# Editing a nanobody against a Nitrospira STAS/SEC14 domain-containing protein

Target sequence, possibly one domain of the full protein: MSYNLKVIPISEFLRSDVTGVVDLKASRELLKGLIEICAKENLDRILIDGREASSSASTVDVWTLANDLGTLGLSRDYRVAVLNRPKDDFDRMAFLELCATNRGYQLRAFRGFEEAFTWLTAGDEVGE

Starting nanobody sequence: EVQLQASGGGFVQPGGSLRLSCAASGSGFSRLAIGWFRQAPGKEREFVSAISSGSNPKSYYADSVKGRFTISRDNSKNTVYLQMNSLRAEDTATYYCAPLKVSADSDDPDYWGQGTQVTVSS

Predicted complex (target, then binder):
């Protein structure tokens, strides 16, 4: 493991601050753990702040993660926002967003906290 | 429901080029994100490239093909193309096109179809 995780439950969503280097295995463990905490706390909104993290996951790894979302416990009622700063990391999370939304999941990549927060706390959105 | 058919494979020498086609029948093609996948004998099926839907589609590539392969779509012909340049022996595989939502370990024939064989011989 070459990453660090800080999890902060907030009344509306679960916030996770990630630092270090994250590979496919760590990404699966992180997401599974956050979903388990959400189930216990009756939450269904997750913010993963990875602006101080980097990913060693390949494009193939990202697609593989998207195939596993349901197995990891993600349901279509959840909203997951992922924040990344470097272009390559953001582009990988945008690909995850594409793969996840094509499977009916609400997962979005953001560069800024304010946009992610707005989306996580907004009411239902349909095809806008 | 959209059904997809991959074609355009063949035999080519290293350094050569091929263009694969993924033709759609049915409705809804323009709203569909499409992926190219490949499987070599004895190996698991792997992701190659994807293209999103919409008026400004975005393209994605596996690291192993980035810079050599280009994905595009023509909604007027209900077709996605994969232009493969600078082909190498390790690109030898059966190539499939499918909606991006497909699982790599799915054996549903409606998702994968017959595929199209690409053979790069030295």
């Amino acid at each position: 493991m070459s990453y660090n995780l800080k999890v902060i439950p907030i009344s509306e969503f679960l916030r996770s601050d990630v630092t270090g280097v994250v590979d496919l295995k760590a990404s699966r463990e992180l997401l599974k753990g956050l979903i388990e905490i959400c189930a216990k706390e009756n939450l269904d909104r997750i913010l993963i702040d990875g602006r101080e993290a980097s990913s060693s996951a390949s494009t193939v790894d990202v697609w593989t993660l998207a195939n596993d979302l349901g197995t990891l416990g993600l349901s279509r009622d959840y909203r997951v926002a992922v924040l990344n700063r470097p272009k390559d990391d953001f582009d990988r999370m945008a690909f995850l967003e594409l793969c996840a939304t094509n499977r009916g999941y609400q997962l979005r990549a953001f560069r800024g906290f304010e946009e992610a927060f707005t989306w996580l706390t907004a009411g239902d959105e349909v095809g806008e | 429901e959209v059904q997809l058919q991959a074609s355009g494979g063949g035999f080519v020498q290293p350094g050569g080029s091929l263009r694969l086609s993924c033709a759609a029948s049915g409705s809804g093609f323009s709203r569909l994100a499409i992926g190219w996948f490949r499987q070599a004998p004895g190996k698991e099926r792997e992701f190659v490239s994807a293209i999103s839907s919409g008026s400004n589609p975005k393209s994605y590539y596996a690291d192993s093909v980035k810079g050599r392969f280009t994905i595009s779509r023509d909604n007027s012909k209900n077709t996605v193309y994969l232009q493969m340049n600078s082909l190498r022996a390790e690109d030898t595989a059966t190539y499939y096109c499918a909606p991006l939502k497909v699982s790599a370990d799915s054996d549903d024939p409606d998702y994968w179809g017959q595929g199209t064989q690409v053979t790069v011989s030295s």

Nothing here is measured in a lab: every structure, and every verdict on an edit, is a computer prediction.

## A33T

The first mutant replaces the binder's Ala33, in the CDR1 loop, with threonine (numbering is sequential along each chain). The parent sequence, meaning the best design so far, has no reliable placement on the target, so Ala33 has no known partner. Does binding drop with A33T?

Prediction: Yes, it drops. Threonine adds a hydroxyl and a methyl group, but the mutant's placement is also uncertain, so no contact explains the loss. The parent sequence stays.

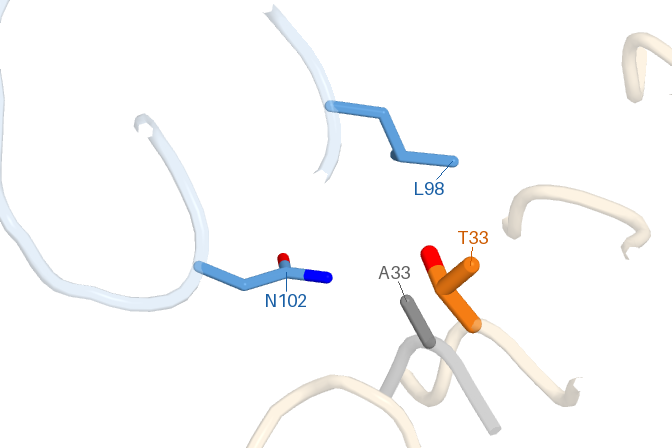
A33T with target Leu98 and Asn102, showing the old side chain in gray, the new one in orange and target residues in blue. The close-ups each come from a single predicted structure, whose polar contacts are dashed; the description keeps to bonds found in a majority of the models.

## K101N/A104I

In the binder's CDR3 loop, Lys101 becomes a neutral asparagine and Ala104 a bulkier isoleucine. Neither old residue has an assignable contact. Does K101N/A104I leave binding intact?

Prediction: No, it impairs binding. No trustworthy pose emerges, and the loss cannot be pinned on either edit. The pair is set aside.

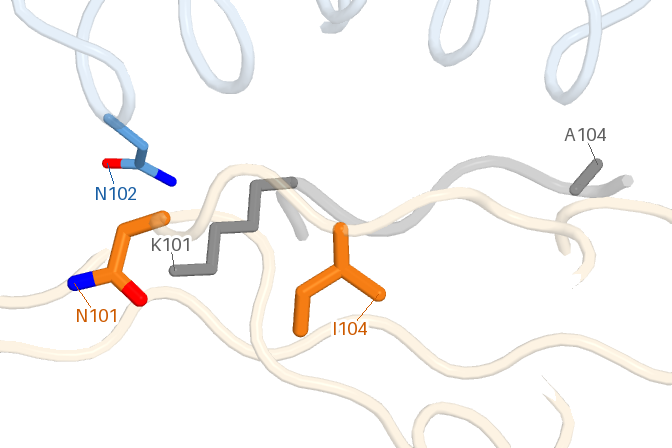
K101N/A104I with target Asn102, the old binder overlaid on the new pose.

## L100G/S103T

This CDR3 mutant removes the side chain of Leu100 and adds a methyl group to Ser103. What either residue touches in the parent sequence is unknown. Does binding rise after L100G/S103T?

Prediction: No, it falls. Glycine can loosen a loop, but without a dependable complex that is only a guess at the cause. Neither edit is kept.

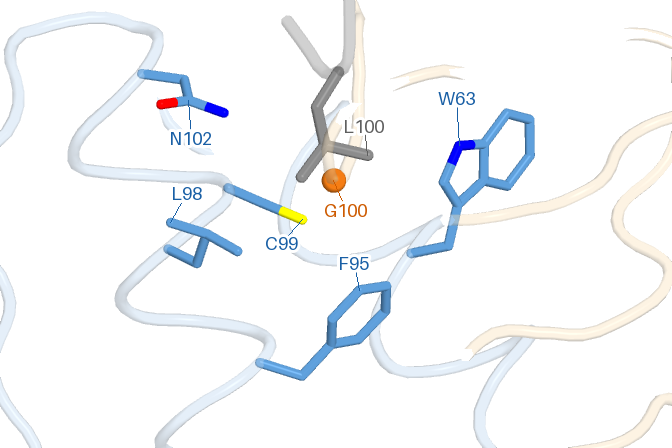
L100G with target Trp63, Phe95, Leu98, Cys99 and Asn102.

## L100Y/V102G

Here the binder's Leu100 becomes an aromatic tyrosine, while Val102, also without known partners in CDR3, shrinks to glycine. If only mutants that improve binding are worth keeping, does L100Y/V102G qualify?

Prediction: It doesn't; binding goes down. Redistributing bulk along the loop leaves the docking unresolved, and the parent sequence stands.

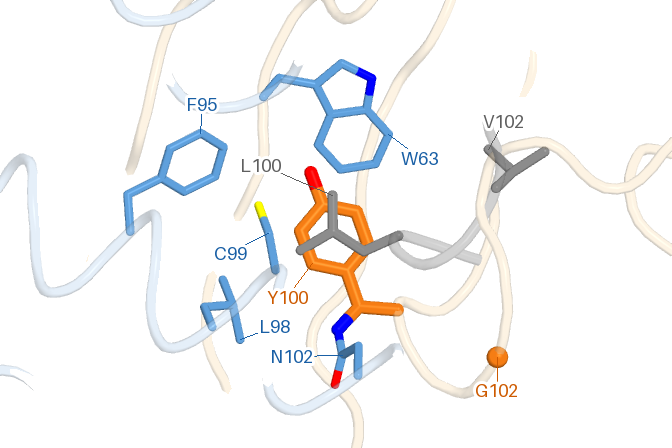
L100Y/V102G with target Trp63, Phe95, Leu98, Cys99 and Asn102.

## K101D/V102Y

Aspartate reverses the charge of the binder's Lys101, and tyrosine puts a ring in place of Val102. Both CDR3 residues start without defined contacts. Does the nanobody bind the target better with K101D/V102Y?

Prediction: No, worse. The complex is too uncertain to say whether charge or size is responsible. Both edits are discarded.

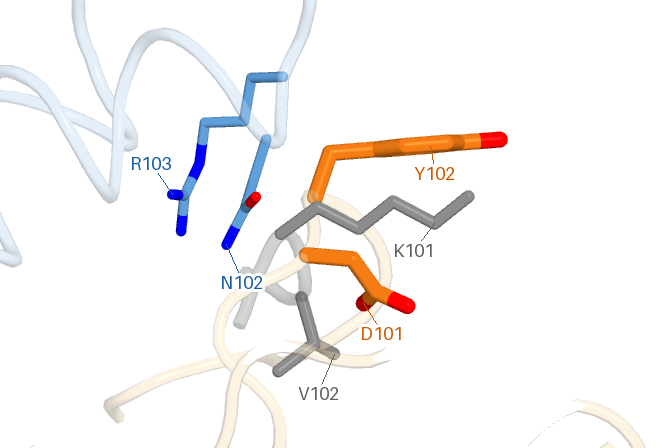
K101D/V102Y with target Asn102 and Arg103.

## A33L/K101Q

Ala33 in CDR1 grows into leucine, and Lys101 in CDR3 becomes a polar but uncharged glutamine. Neither has an established partner to lose. Does binding drop with A33L/K101Q?

Prediction: Yes, it drops. Editing two loops at once gives no convincing pose from which to read a cause, so the starting nanobody remains the parent sequence.

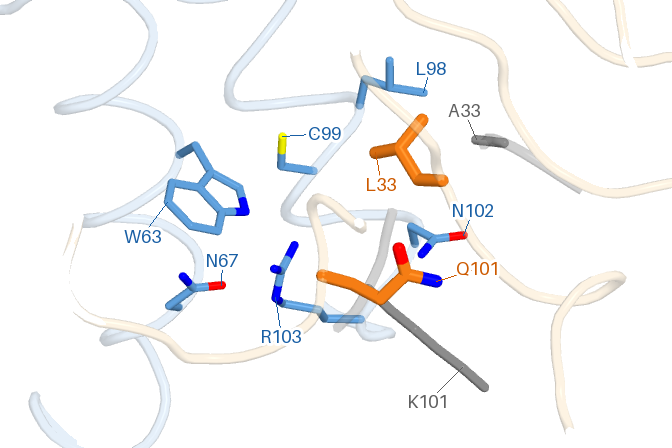
A33L/K101Q with target Trp63, Asn67, Leu98, Cys99, Asn102 and Arg103.

## A104D

A single edit puts a negatively charged aspartate in place of CDR3's Ala104, whose target neighbors are undetermined. Does A104D leave binding intact?

Prediction: No, it weakens binding. A carboxylate is costly to bury without a partner, though nothing reliable shows that happening here. The edit is dropped.

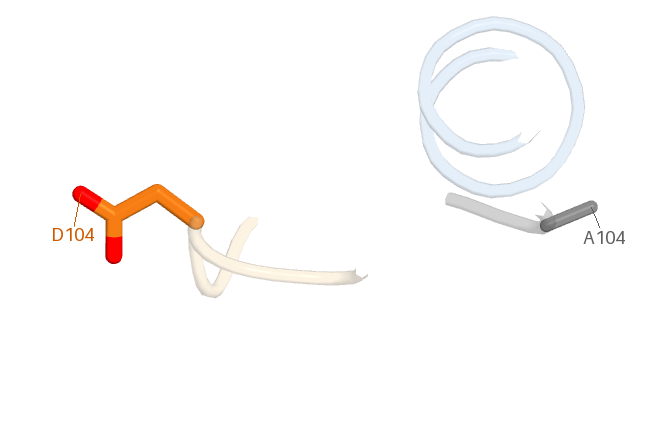
A104D, the old binder overlaid on the new pose, with no target residue close enough to draw.

## S103N

Ser103 in CDR3, which has no identifiable target contact, trades its hydroxyl for the larger amide of asparagine. Does binding rise after S103N?

Prediction: No, it falls. Both side chains can form hydrogen bonds, and the doubtful placement offers no reason for the difference. Serine stays.

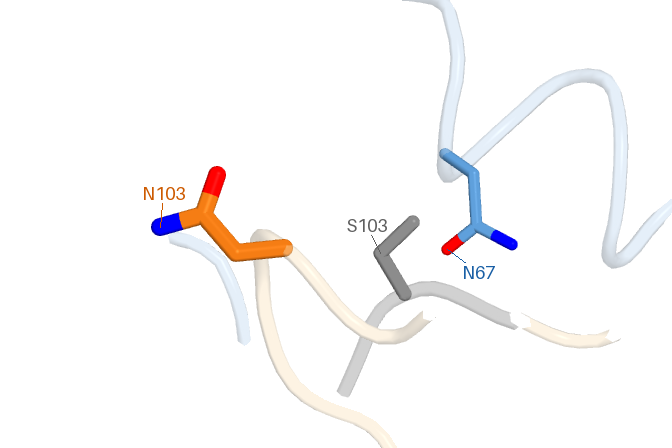
S103N with target Asn67.

## A50R/L100S

Ala50 in the binder's CDR2 loop becomes a long, positive arginine, and Leu100 in CDR3 a small, polar serine. Their original contacts are unknown. On a budget that covers only improved binders, does A50R/L100S qualify?

Prediction: It doesn't; binding goes down. The nanobody still lacks a credible position on the target, and neither edit carries forward.

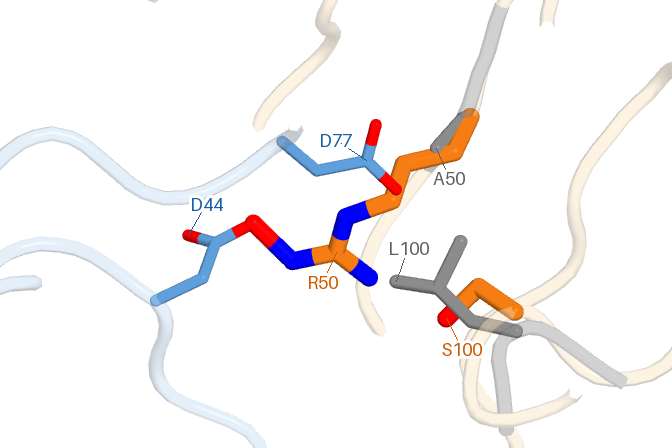
A50R/L100S with target Asp44 and Asp77, the old binder overlaid on the new pose.

## K101E

This mutant changes only the binder's Lys101, still without a defined partner, to negatively charged glutamate. Does the nanobody bind better with K101E?

Prediction: No, worse. This time the loss belongs to one edit, although the unsettled pose cannot explain it. The parent sequence is unchanged.

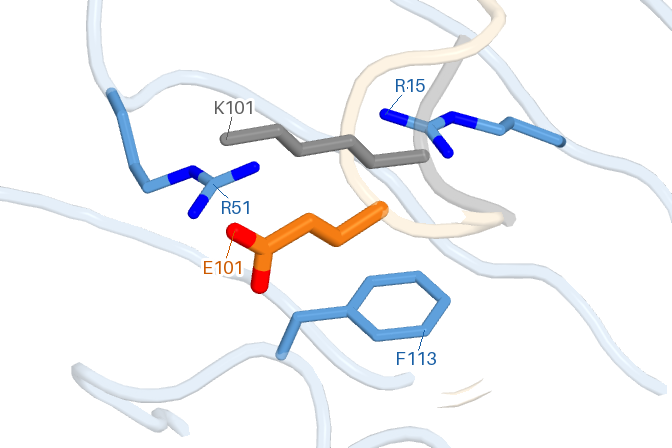
K101E with target Arg15, Arg51 and Phe113, the old binder overlaid on the new pose.

## S103D

Aspartate replaces the binder's Ser103, adding a negative charge at a CDR3 position with no known contacts. Does binding drop with S103D?

Prediction: Yes, it drops. Like the similarly shaped asparagine, aspartate fares worse than serine and yields no clear interface to inspect. It is not kept.

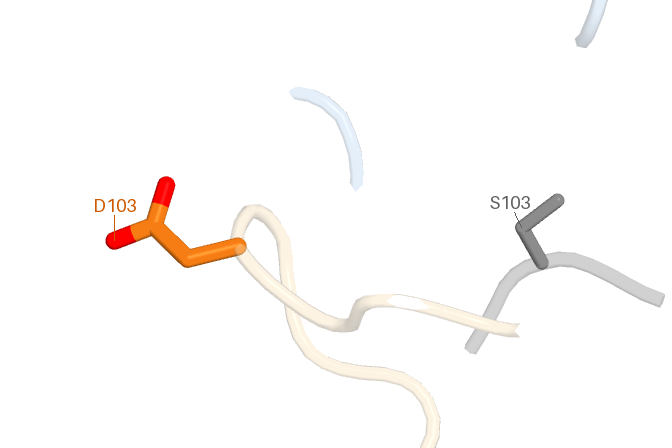
S103D, the old binder overlaid on the new pose, with no target residue near enough to show.

## L100E/K101N

Two CDR3 neighbors change together: hydrophobic Leu100 becomes glutamate and Lys101 becomes asparagine. Neither has dependable contacts in the parent sequence. Does L100E/K101N leave binding intact?

Prediction: Yes, and it improves it. The nanobody now takes a definite position against helical residues of the target. The binder's Glu100 forms a salt bridge with target Arg103, hydrogen-bonds to Trp63 and Asn102, and rests against Trp63 and Cys99. Its backbone also hydrogen-bonds to Trp63 and Arg103.

The binder's Asn101 hydrogen-bonds to the backbone of target Asn102 and lies against Asn102 and Arg103. A plausible reading is that glutamate supplies polar bonds that leucine cannot, while losing lysine removes a positive charge near the target's arginine. Neither edit is tested alone, so they share the credit, and this mutant becomes the parent sequence.

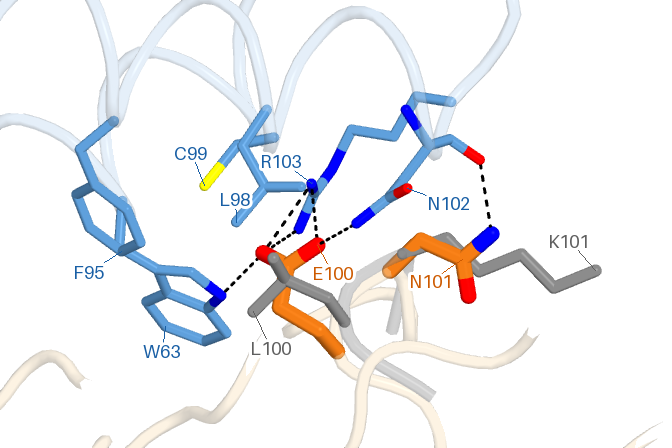
L100E/K101N with target Trp63, Phe95, Leu98, Cys99, Asn102 and Arg103.

## A104I

In the new parent sequence, CDR3's Ala104 sits against target Trp63. Isoleucine offers a larger, branched hydrophobic side chain there. Does binding rise after A104I?

Prediction: Yes, it rises. Ile104 meets the same tryptophan and probably covers more of its ring. This edit was part of the losing K101N/A104I mutant, which suggests that the extra bulk helps only once the loop is held against the target. It joins the parent sequence.

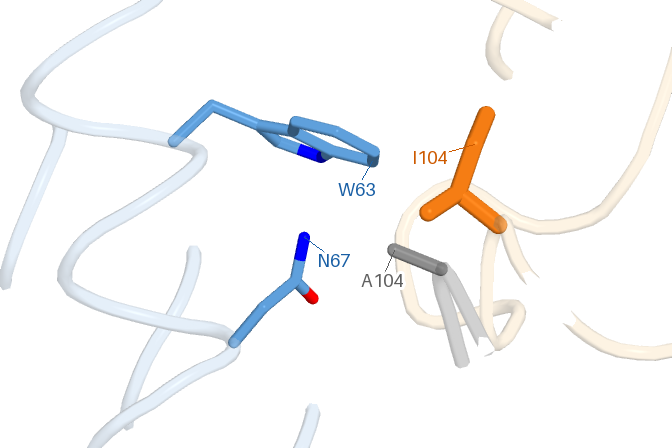
A104I with target Trp63 and Asn67.

## S106D

Further along CDR3, Ser106 makes no consistent contact with the target, and this mutant turns it into aspartate. If only gains in binding earn a place, does S106D qualify?

Prediction: It doesn't; binding is about flat. Asp106 finds no lasting partner either, which may be why the added charge matters so little. Serine is retained.

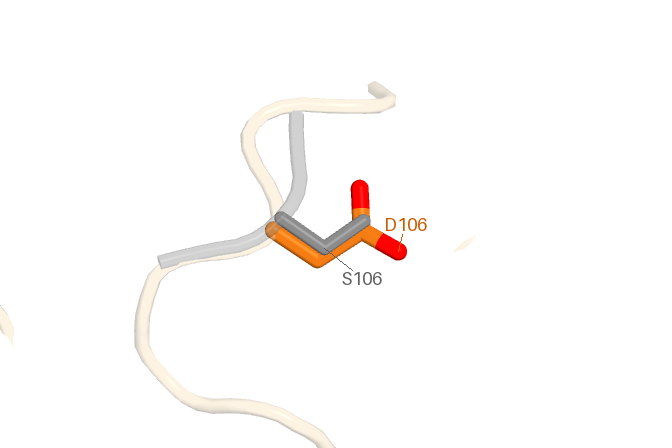
S106D, with no target residue close enough to draw.

## R31T/S103P

Arg31 in CDR1 becomes threonine, and Ser103 in CDR3 becomes proline. Neither old residue touches the target in a sustained way. Does the nanobody bind better with R31T/S103P?

Prediction: Yes, better. The new residues make no regular target contacts either, so contacts do not explain the gain. Proline might stiffen CDR3 in a useful shape, or removing arginine's charge might help, but the effects cannot be separated. Both edits enter the parent sequence.

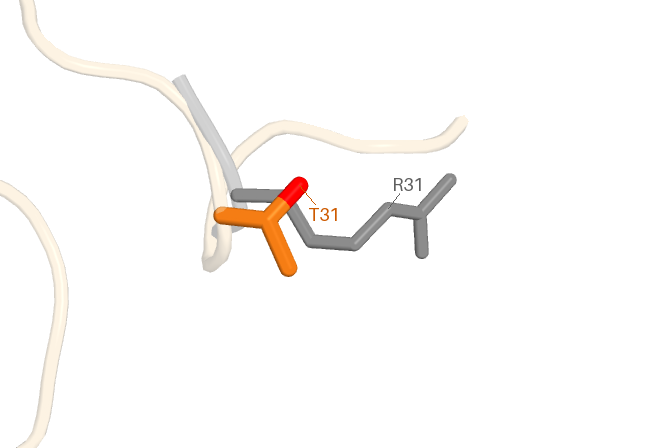
R31T, with no target residue near enough to show.

## A33T on the current parent sequence

The binder's Ala33 now just grazes target Asn102. This mutant repeats the CDR1 threonine edit in that setting. Does binding drop with A33T?

Prediction: No, it climbs. Thr33 hydrogen-bonds to target Asn102, which alanine's methyl group cannot do. The same edit hurt the starting nanobody, so the hydroxyl probably pays off only when the rest of the interface positions it beside a partner. A33T is carried forward.

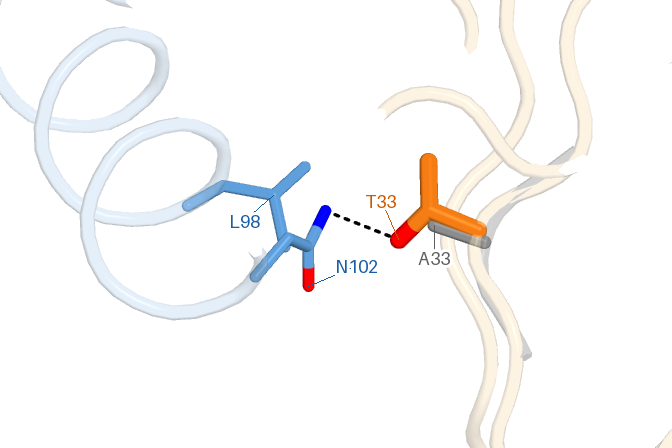
A33T with target Leu98 and Asn102.

## E100K

The binder's Glu100 hydrogen-bonds to target Trp63 and Asn102, lies against Trp63 and Cys99, and holds Arg103 through a salt bridge and a backbone hydrogen bond. Lysine keeps a long, flexible side chain at this CDR3 position, with the opposite charge. Does E100K leave binding intact?

Prediction: No, it impairs binding severely. The nanobody no longer has a reliable pose. Lysine probably repels target Arg103, and it cannot accept hydrogen bonds as a carboxylate does. This single edit is the clearest evidence that position 100 matters, and glutamate stays.

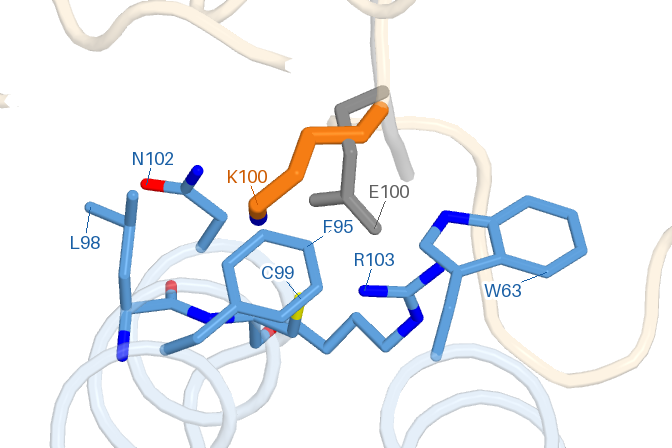
E100K with target Trp63, Phe95, Leu98, Cys99, Asn102 and Arg103.

## The final design: R31T/A33T/L100E/K101N/S103P/A104I

The best design is the parent sequence as it stands after A33T is accepted. It has a confidently modelled interface and is predicted to bind far better than the starting nanobody.

Final sequence: EVQLQASGGGFVQPGGSLRLSCAASGSGFSTLTIGWFRQAPGKEREFVSAISSGSNPKSYYADSVKGRFTISRDNSKNTVYLQMNSLRAEDTATYYCAPENVPIDSDDPDYWGQGTQVTVSS

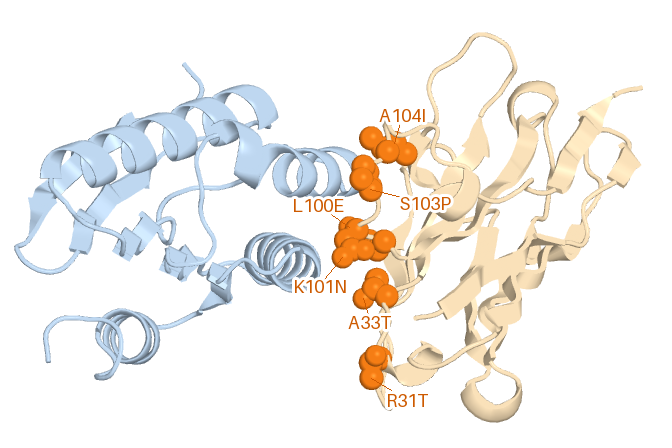
The whole final complex, with the target in pale blue, the binder in pale orange and the side chains that differ from the start as orange spheres.

## What this target wants from a binder

The predictions favor a polar center aimed at the target's helical residues Trp63, Asn102 and Arg103. Glutamate at binder position 100 reaches all three and complements the arginine's charge. Beside it, a neutral asparagine at 101 bonds to the backbone of target Asn102, and a small hydroxyl-bearing threonine at 33 engages that residue from CDR1.

Around this center, they favor hydrophobic and aromatic side chains. The binder's Ile104 joins its framework residues Phe37 and Phe47 against target Trp63. Framework Tyr60 covers target Phe95 and Leu98, and Ser52 in CDR2 also touches Leu98. Those framework and CDR2 residues are never edited, so their value is inferred from the modelled structure alone. Binder Thr31 and Pro103 are favored as a pair, apparently for indirect reasons.

Above all, the predictions argue against lysine at binder position 100. They also give no support to adding negative charge indiscriminately: acidic residues at 101, 103 or 104 set the starting nanobody back, and one at 106 makes little difference later. Refinements such as Thr33 and Ile104 are favored here only once Glu100 and Asn101 are in place, so an edit that loses before there is a stable pose can be worth trying again afterward.